The target is the Carrier domain-containing protein from Helicobacter (the sequence may be one domain of it), and the binder is a nanobody.

Target sequence: MEKIYKKLQDILELDVINDKDLLEDFEDWDSLSIITLITFLDKEYGIVLYTNEIKSAKTVGDLVALIQKKR

Starting binder, the first parent sequence: QVQLQESGGGLVQAGGSLRLSCAVSGIIFSDYLMYWYRQAPGKQRELVAIILRDGDAGYADSAKGRFTISRDNTKNTVYLQMDNLKPEDTAVYYCNAQRQGGEYWGQGTQVTVSS

Every pose and every verdict on binding below is computed from predicted structures; nothing here has been measured. Residues are numbered sequentially along each chain.

Problem. I'm worried p.Arg53Thr, in the binder's second binding loop (CDR2), might wreck binding. Should I be?

Solution. Yes, binding is predicted to worsen, by a plain margin, so the parent sequence stays. The substitution swaps a long, positively charged side chain for a short, neutral one. Neither the parent nor the mutant settles into a pose the model trusts, so there are no contacts to compare. One possible reason is the lost charge: the target is rich in acidic residues, which a positive side chain could suit.

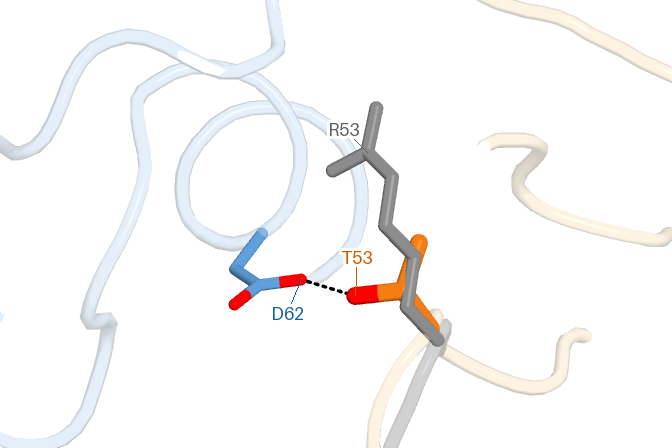
Close-up of p.Arg53Thr, with the old binder laid onto the new pose: old side chain gray, new one orange, and the target's Asp62 blue. Here and below, any dashes link polar atoms that lie close in one sampled model; some don't hold up in repeat predictions, and the text doesn't count them.

Problem. Any binding benefit from p.Gly58Asp, near the end of CDR2?

Solution. None. It's a predicted liability, and a plain one, so the parent sequence is unchanged. Glycine has no side chain, while aspartate brings a negative charge. Again the model offers no reliable pose before or after, so contacts cannot explain the result. A tentative inference is that a negative charge is unwelcome beside so acidic a target.

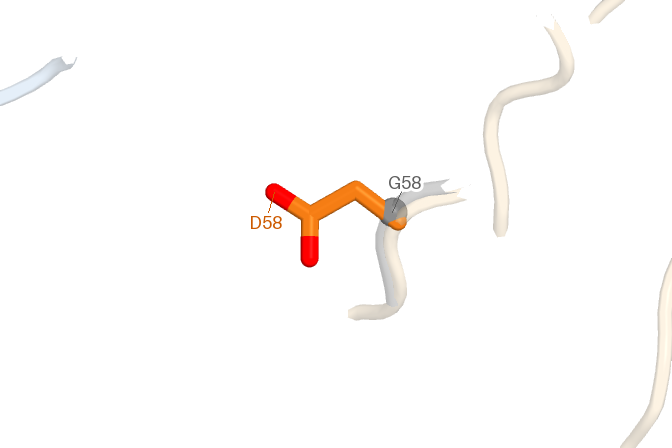
Close-up of p.Gly58Asp, with the old binder laid onto the new pose; no target residue is close enough to be drawn.

Problem. Say whether p.Gly58Leu, at the same CDR2 position, hurts or helps the binder's binding to the target.

Solution. Hurts, according to the prediction, and again plainly. The parent sequence keeps Gly58. This mutant adds a bulky nonpolar side chain instead of a charged one, and still no trustworthy pose appears on either side of the comparison. Charge cannot be the objection this time. Size may be: leucine is a large addition where there was no side chain at all.

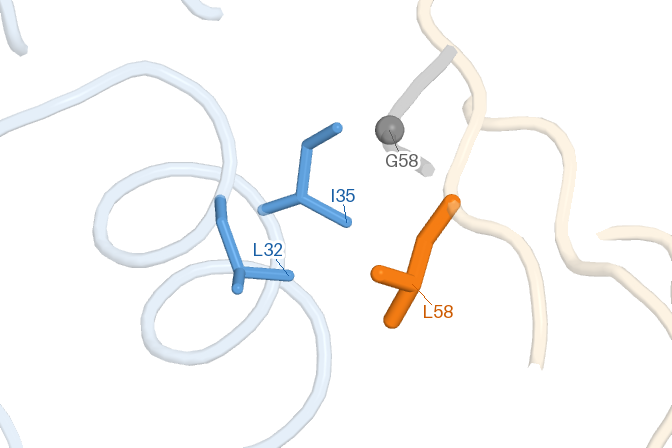
Close-up of p.Gly58Leu, with the target's Leu32 and Ile35 drawn.

Problem. I'm worried p.Leu52Met, in the middle of CDR2, might wreck binding. Should I be?

Solution. Yes, the mutant is predicted to bind worse, by a plain margin, and Leu52 stays in the parent sequence. Both side chains are nonpolar and similar in size, but methionine is unbranched and more flexible. With no dependable pose for either version, the contacts give no explanation. At most, the result hints that leucine's more compact shape matters here.

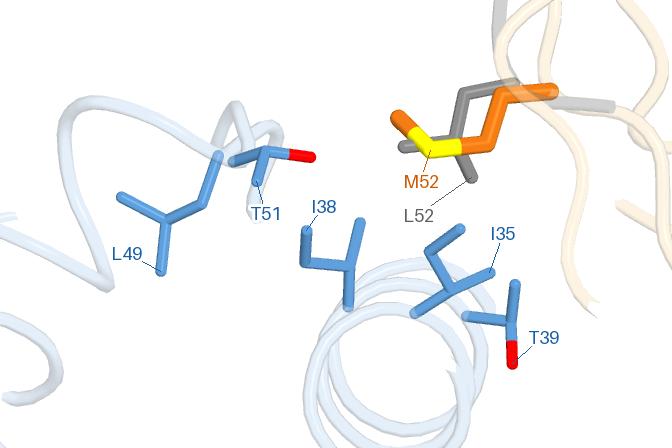
Close-up of p.Leu52Met, with the target's Ile35, Ile38, Thr39, Leu49 and Thr51 drawn.

Problem. Any binding benefit from p.Gly58Ala, which adds a single methyl group in CDR2?

Solution. Yes, a predicted benefit, and a plain one. This mutant becomes the parent sequence. Where the parent had no pose worth trusting, the model now places the binder with confidence, and the binder's Ala58 rests against the target's Leu32 and Ile35. A small nonpolar group suits these two greasy residues. Together with the aspartate and leucine mutants, this suggests that position 58 favors a side chain that is both nonpolar and small.

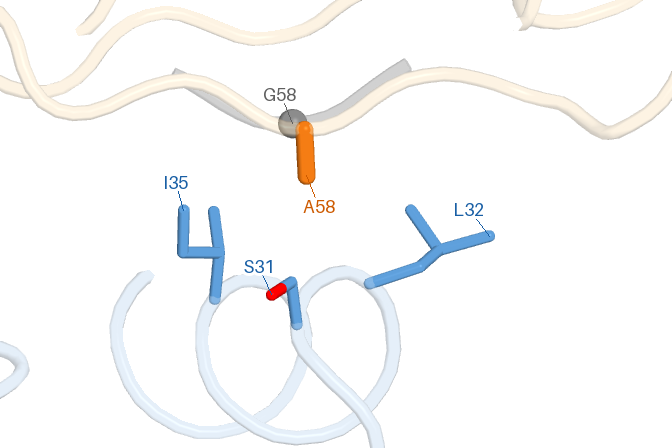
Close-up of p.Gly58Ala, with the target's Ser31, Leu32 and Ile35 drawn.

Problem. Say whether p.Gln100Ala, in the third binding loop (CDR3), hurts or helps the binder's binding to the target.

Solution. Hurts, in the model's view, and plainly. The parent sequence keeps Gln100. There, the residue's backbone hydrogen-bonds to the target's Asp42, while the residue also lies against Lys43 and Gly46. In the mutant the confident pose is gone. Alanine still has a backbone, so the likelier loss is the longer side chain, which offers more surface to Lys43 and Gly46 than a methyl group can.

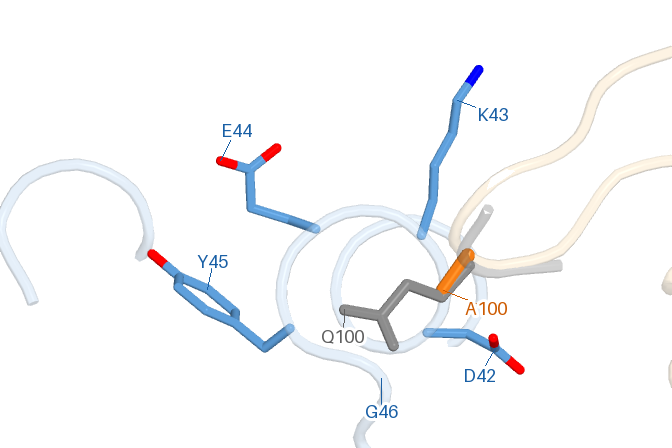
Close-up of p.Gln100Ala, with the target's Asp42, Lys43, Glu44, Tyr45 and Gly46 drawn.

Problem. I'm worried p.Ile50Leu, at the start of CDR2, might wreck binding. Should I be?

Solution. Yes, binding is predicted to worsen by a large margin, and the parent sequence is retained. Its Ile50 sits against the target's Ile35, one nonpolar side chain on another. Leucine is equally nonpolar and has the same number of atoms, yet the model loses its confident pose. Since greasiness and size are matched, the difference probably lies in shape: the two side chains branch at different points.

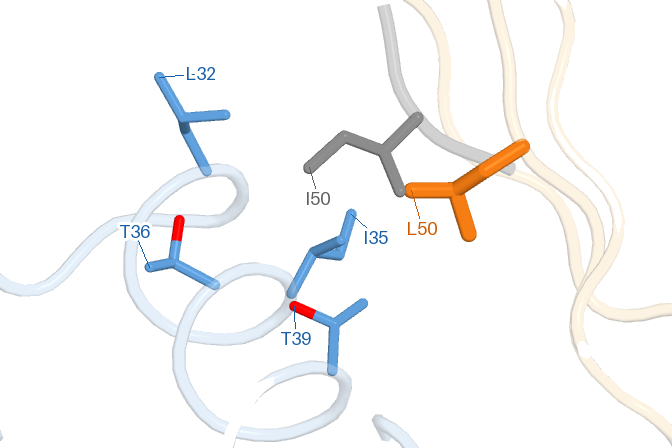
Close-up of p.Ile50Leu, with the target's Leu32, Ile35, Thr36 and Thr39 drawn.

Problem. Any binding benefit from p.Gln98Arg, in CDR3?

Solution. None. It's a liability by prediction, and a large one, so Gln98 remains in the parent sequence. That glutamine makes only a slight contact with the target's Lys43, and with arginine the model no longer finds a pose it trusts. A likely reason is charge: arginine and lysine are both positive and repel each other, whereas neutral glutamine can sit near lysine without that penalty.

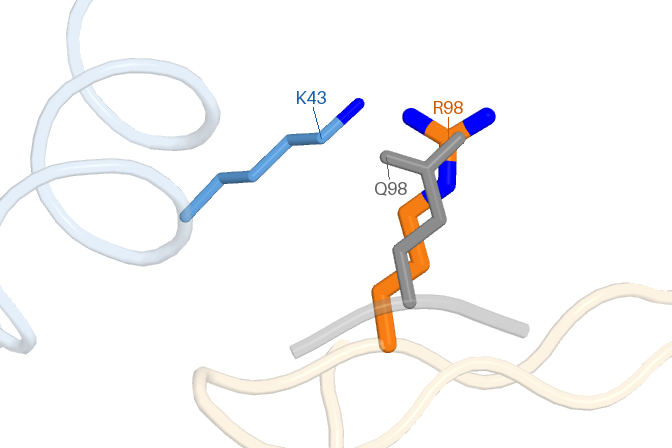
Close-up of p.Gln98Arg, with the target's Lys43 drawn.

Problem. Say whether p.Asp54Asn, in CDR2, hurts or helps the binder's binding to the target.

Solution. Helps, and the predicted gain is large. The mutant becomes the new parent sequence. The side chain keeps nearly the same size but loses its negative charge. Residue 54 itself touches the target's Tyr50 both before and after, so the visible change is elsewhere: the binder's Asp56 now uses its side chain to hydrogen-bond to the backbone of the target's Thr51. Removing one of two nearby negative charges in the loop may make that arrangement easier, though the contacts do not prove it.

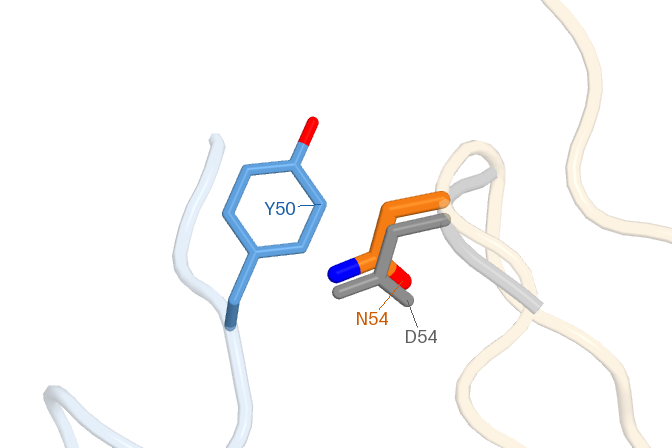
Close-up of p.Asp54Asn, with the target's Tyr50 drawn.

Problem. I'm worried p.Ile50Gln, in CDR2, might wreck binding. Should I be?

Solution. Yes, the model expects much worse binding, and the parent sequence keeps Ile50. The isoleucine lies against the target's Ile35; with glutamine, the confident pose disappears. Here a polar side chain replaces a nonpolar one, and it is a poor partner for a greasy isoleucine. Because leucine also failed in the predictions, position 50 appears to need more than nonpolar character, but that character does seem to be part of the requirement.

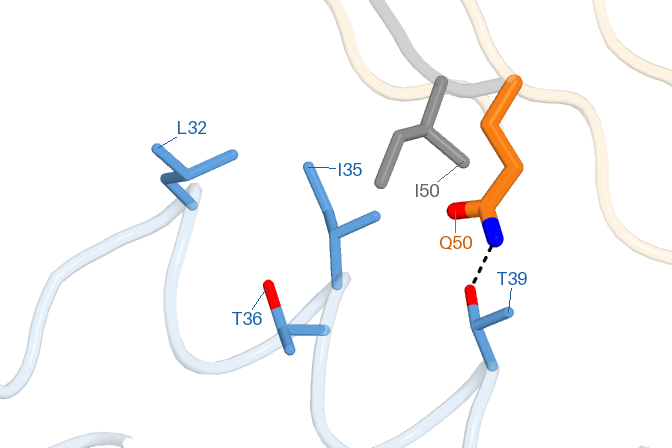
Close-up of p.Ile50Gln, with the target's Leu32, Ile35, Thr36 and Thr39 drawn.

Problem. Any binding benefit from p.Asn54Ser, in CDR2?

Solution. None. It's a predicted liability, and a large one. The parent sequence holds on to Asn54, which rests against the target's Tyr50. Serine is also polar and uncharged, but it is shorter, and the model cannot place this mutant reliably. The smaller side chain probably reaches less of the tyrosine. Being neutral is evidently not enough at this position.

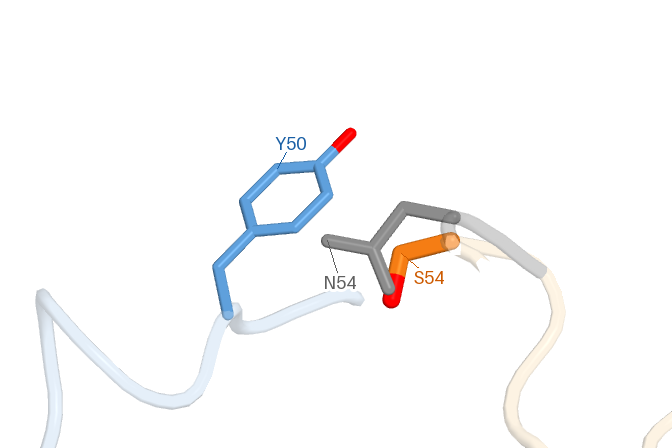
Close-up of p.Asn54Ser, with the target's Tyr50 drawn.

Problem. Say whether p.Glu103Arg, in CDR3, hurts or helps the binder's binding to the target.

Solution. Hurts, with a large predicted loss, so the parent sequence stands. Its Glu103 forms a salt bridge with the target's Lys43, a pairing of negative with positive. Arginine reverses the binder's charge, and the trusted pose vanishes. The probable reason is simple: an attraction has been exchanged for a repulsion, as in the arginine mutant at position 98, which also lies near Lys43.

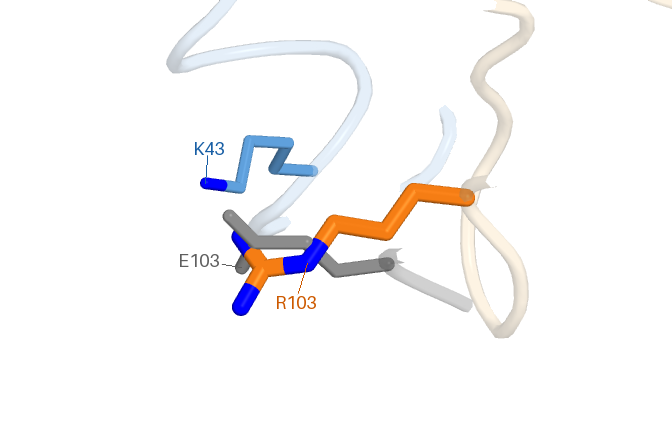
Close-up of p.Glu103Arg, with the target's Lys43 drawn.

Problem. I'm worried p.Leu52Thr, in CDR2, might wreck binding. Should I be?

Solution. No, it seems to leave predicted binding about where it was. With no gain to justify a change, the parent sequence keeps Leu52. That leucine touches the target's Ile35, Ile38 and Tyr50, while the smaller threonine keeps only Ile35. New contacts appear elsewhere: the binder's Leu33 meets Lys43, and its Asn54 touches Val48 and hydrogen-bonds through its side chain to the backbone of Leu49. These gains may offset the lost nonpolar contact.

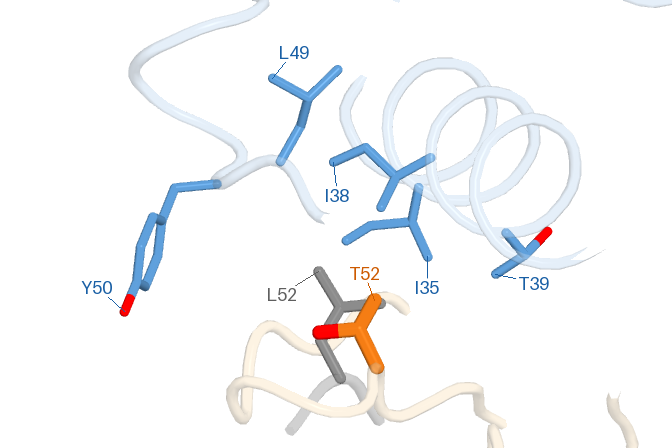
Close-up of p.Leu52Thr, with the target's Ile35, Ile38, Thr39, Leu49 and Tyr50 drawn.

Problem. Any binding benefit from p.Asn54Met, in CDR2?

Solution. None. It's a liability in the prediction, and a large one, so Asn54 stays in the parent sequence. Methionine still lies against the target's Tyr50, so that contact alone does not decide the outcome. What disappears is the hydrogen bond from the side chain of the binder's Asp56 to the backbone of Thr51. The longer, nonpolar side chain may disturb the loop enough to cost this neighboring bond.

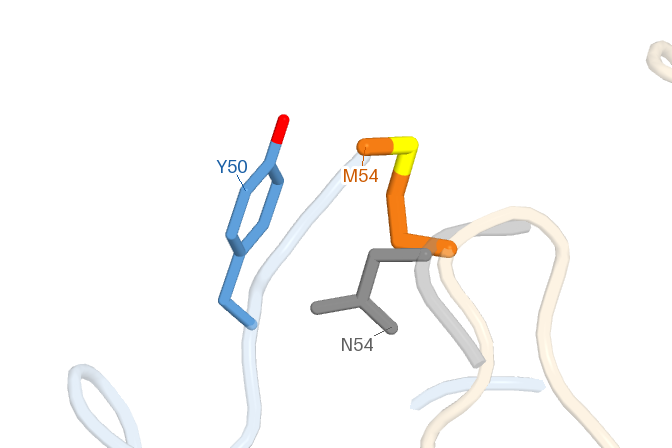
Close-up of p.Asn54Met, with the target's Tyr50 drawn.

Problem. Say whether p.Asn54Gln, in CDR2, hurts or helps the binder's binding to the target.

Solution. Hurts, and the predicted drop is large. The parent sequence is kept. Glutamine carries the same amide group as asparagine on a chain one carbon longer. It too stays in contact with the target's Tyr50, and it too comes with the loss of the bond between the binder's Asp56 and the backbone of Thr51. With the chemistry so closely matched, the extra length is the likely problem.

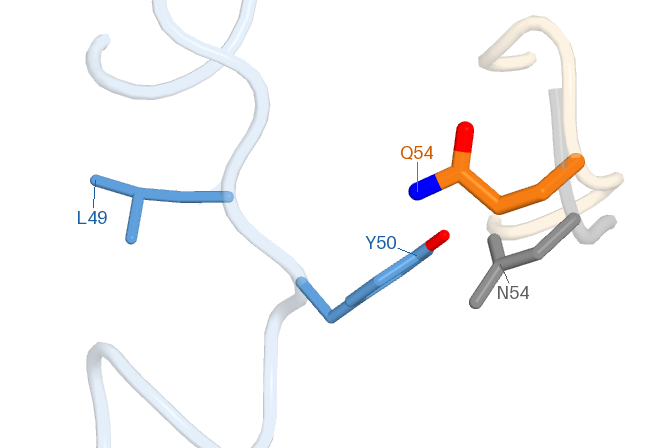
Close-up of p.Asn54Gln, with the target's Leu49 and Tyr50 drawn.

Problem. I'm worried p.Tyr59Val, at the far end of CDR2, might wreck binding. Should I be?

Solution. No, predicted binding is about the same, and the parent sequence keeps Tyr59. The tyrosine only grazes the target's Leu32, and so does valine, so giving up a large aromatic ring costs little here. Around it, the binder's Ala58 gains a contact with the target's Ser31, but the binder's Asp61 comes close to the target's Asp30, negative beside negative. One small gain and one small penalty may roughly cancel.

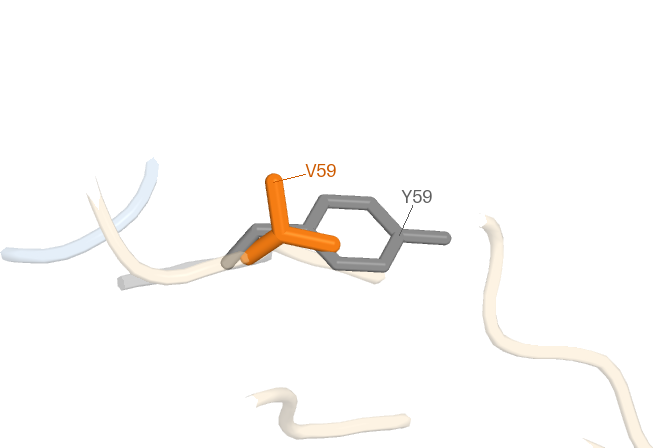
Close-up of p.Tyr59Val; no target residue is close enough to be drawn.

Problem. Any binding benefit from p.Leu33Val, in the first binding loop (CDR1)?

Solution. Yes, a predicted benefit, and a large one. The mutant takes over as the parent sequence. The contacts do not readily explain it: Leu33 sits firmly against the target's Thr39 and Asp42, while the shorter Val33 has only light contact with both. Perhaps a smaller nonpolar side chain is simply less awkward next to a polar threonine and a charged aspartate, but that remains a guess.

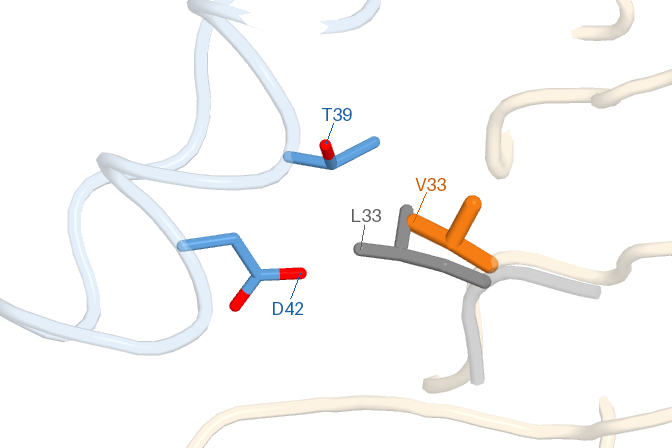
Close-up of p.Leu33Val, with the target's Thr39 and Asp42 drawn.

Problem. Say whether p.Tyr35His, in CDR1, hurts or helps the binder's binding to the target.

Solution. Hurts, by a large predicted margin, and Tyr35 remains in the parent sequence. The tyrosine lies against the target's Thr39; histidine, smaller and more polar, leaves only a faint contact. Two other contacts go as well, between the binder's Leu52 and the target's Tyr50 and between the binder's Gln98 and Lys43. The larger aromatic ring may therefore help hold the binding surface in place as well as touching Thr39.

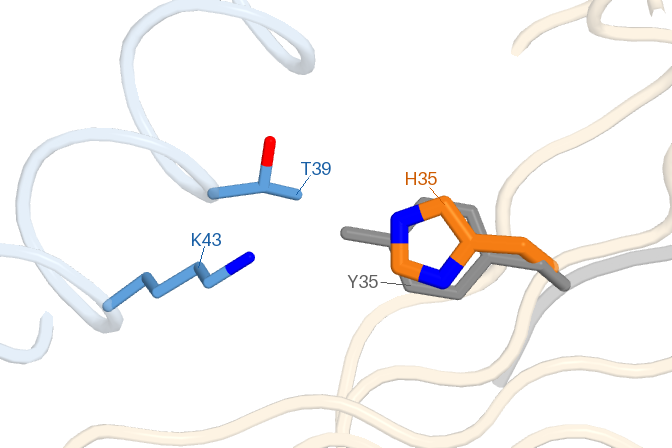
Close-up of p.Tyr35His, with the target's Thr39 and Lys43 drawn.

Problem. I'm worried p.Leu52Asn, in CDR2, might wreck binding. Should I be?

Solution. Yes, binding is predicted to become far worse, and the parent sequence keeps Leu52. The leucine covers the target's Ile35, Ile38 and Tyr50, and with asparagine the confident pose is lost. A polar amide is a poor match for two isoleucines. Threonine, tolerated here in an earlier parent, is polar too, but it retains a methyl group and its contact with Ile35.

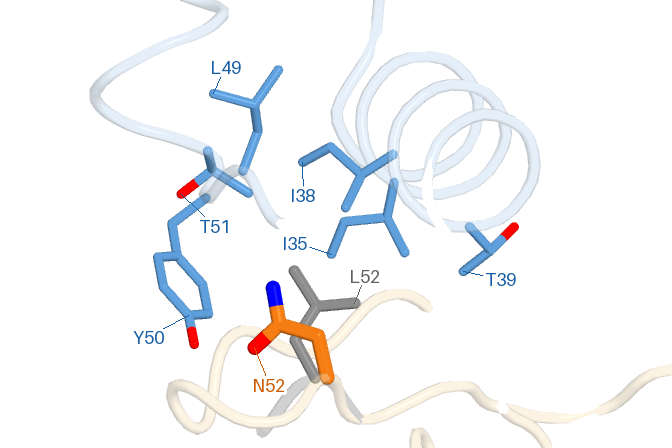
Close-up of p.Leu52Asn, with the variant laid onto the earlier design's pose and the target's Ile35, Ile38, Thr39, Leu49, Tyr50 and Thr51 drawn.

The best design overall is the last parent sequence, which carries p.Leu33Val/p.Asp54Asn/p.Gly58Ala and is predicted to bind far better than the starting binder: QVQLQESGGGLVQAGGSLRLSCAVSGIIFSDYVMYWYRQAPGKQRELVAIILRNGDAAYADSAKGRFTISRDNTKNTVYLQMDNLKPEDTAVYYCNAQRQGGEYWGQGTQVTVSS

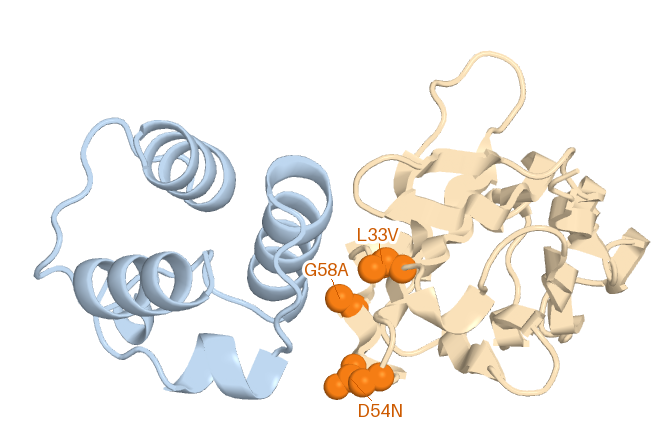
The whole final complex, with the target pale blue, the binder pale orange, and the side chains that differ from the start shown as orange spheres.

What does this target want from a binder? The predictions favor a nonpolar CDR2 surface laid over the target's Leu32, Ile35 and Ile38. Position 50 favors isoleucine specifically, since both leucine and glutamine fare far worse. Position 52 favors leucine; threonine is about equal, methionine is worse, and asparagine is much worse. Position 58 favors alanine, with glycine, leucine and aspartate all ranking below it.

Near the target's Tyr50 and Thr51, the predictions favor asparagine at position 54. Aspartate, serine, methionine and glutamine all do much worse, so neither neutrality nor contact with Tyr50 is sufficient. Asp56, which hydrogen-bonds to Thr51 in the final model, is worth keeping, although it was never varied.

Around the target's Lys43, the predictions favor neutral or negative side chains and count against added positive charge. Gln98 hydrogen-bonds to Lys43 in the final model, and Gln100 covers Lys43 and Gly46. Glu103 paired with Lys43 in an earlier parent; that salt bridge is not among the final model's contacts, but reversing the charge was costly when tried. Asp42 calls for the opposite charge, and Arg53 forms a salt bridge with it in the final model, consistent with the loss seen for threonine.

In CDR1, tyrosine is favored over histidine at position 35, against Thr39, and valine over leucine at position 33, for reasons the contacts leave open. Position 59 looks permissive, since tyrosine and valine come out about equal. What to avoid, then, is positive charge beside Lys43, polar amides over the isoleucines, and extra bulk at positions 54 and 58.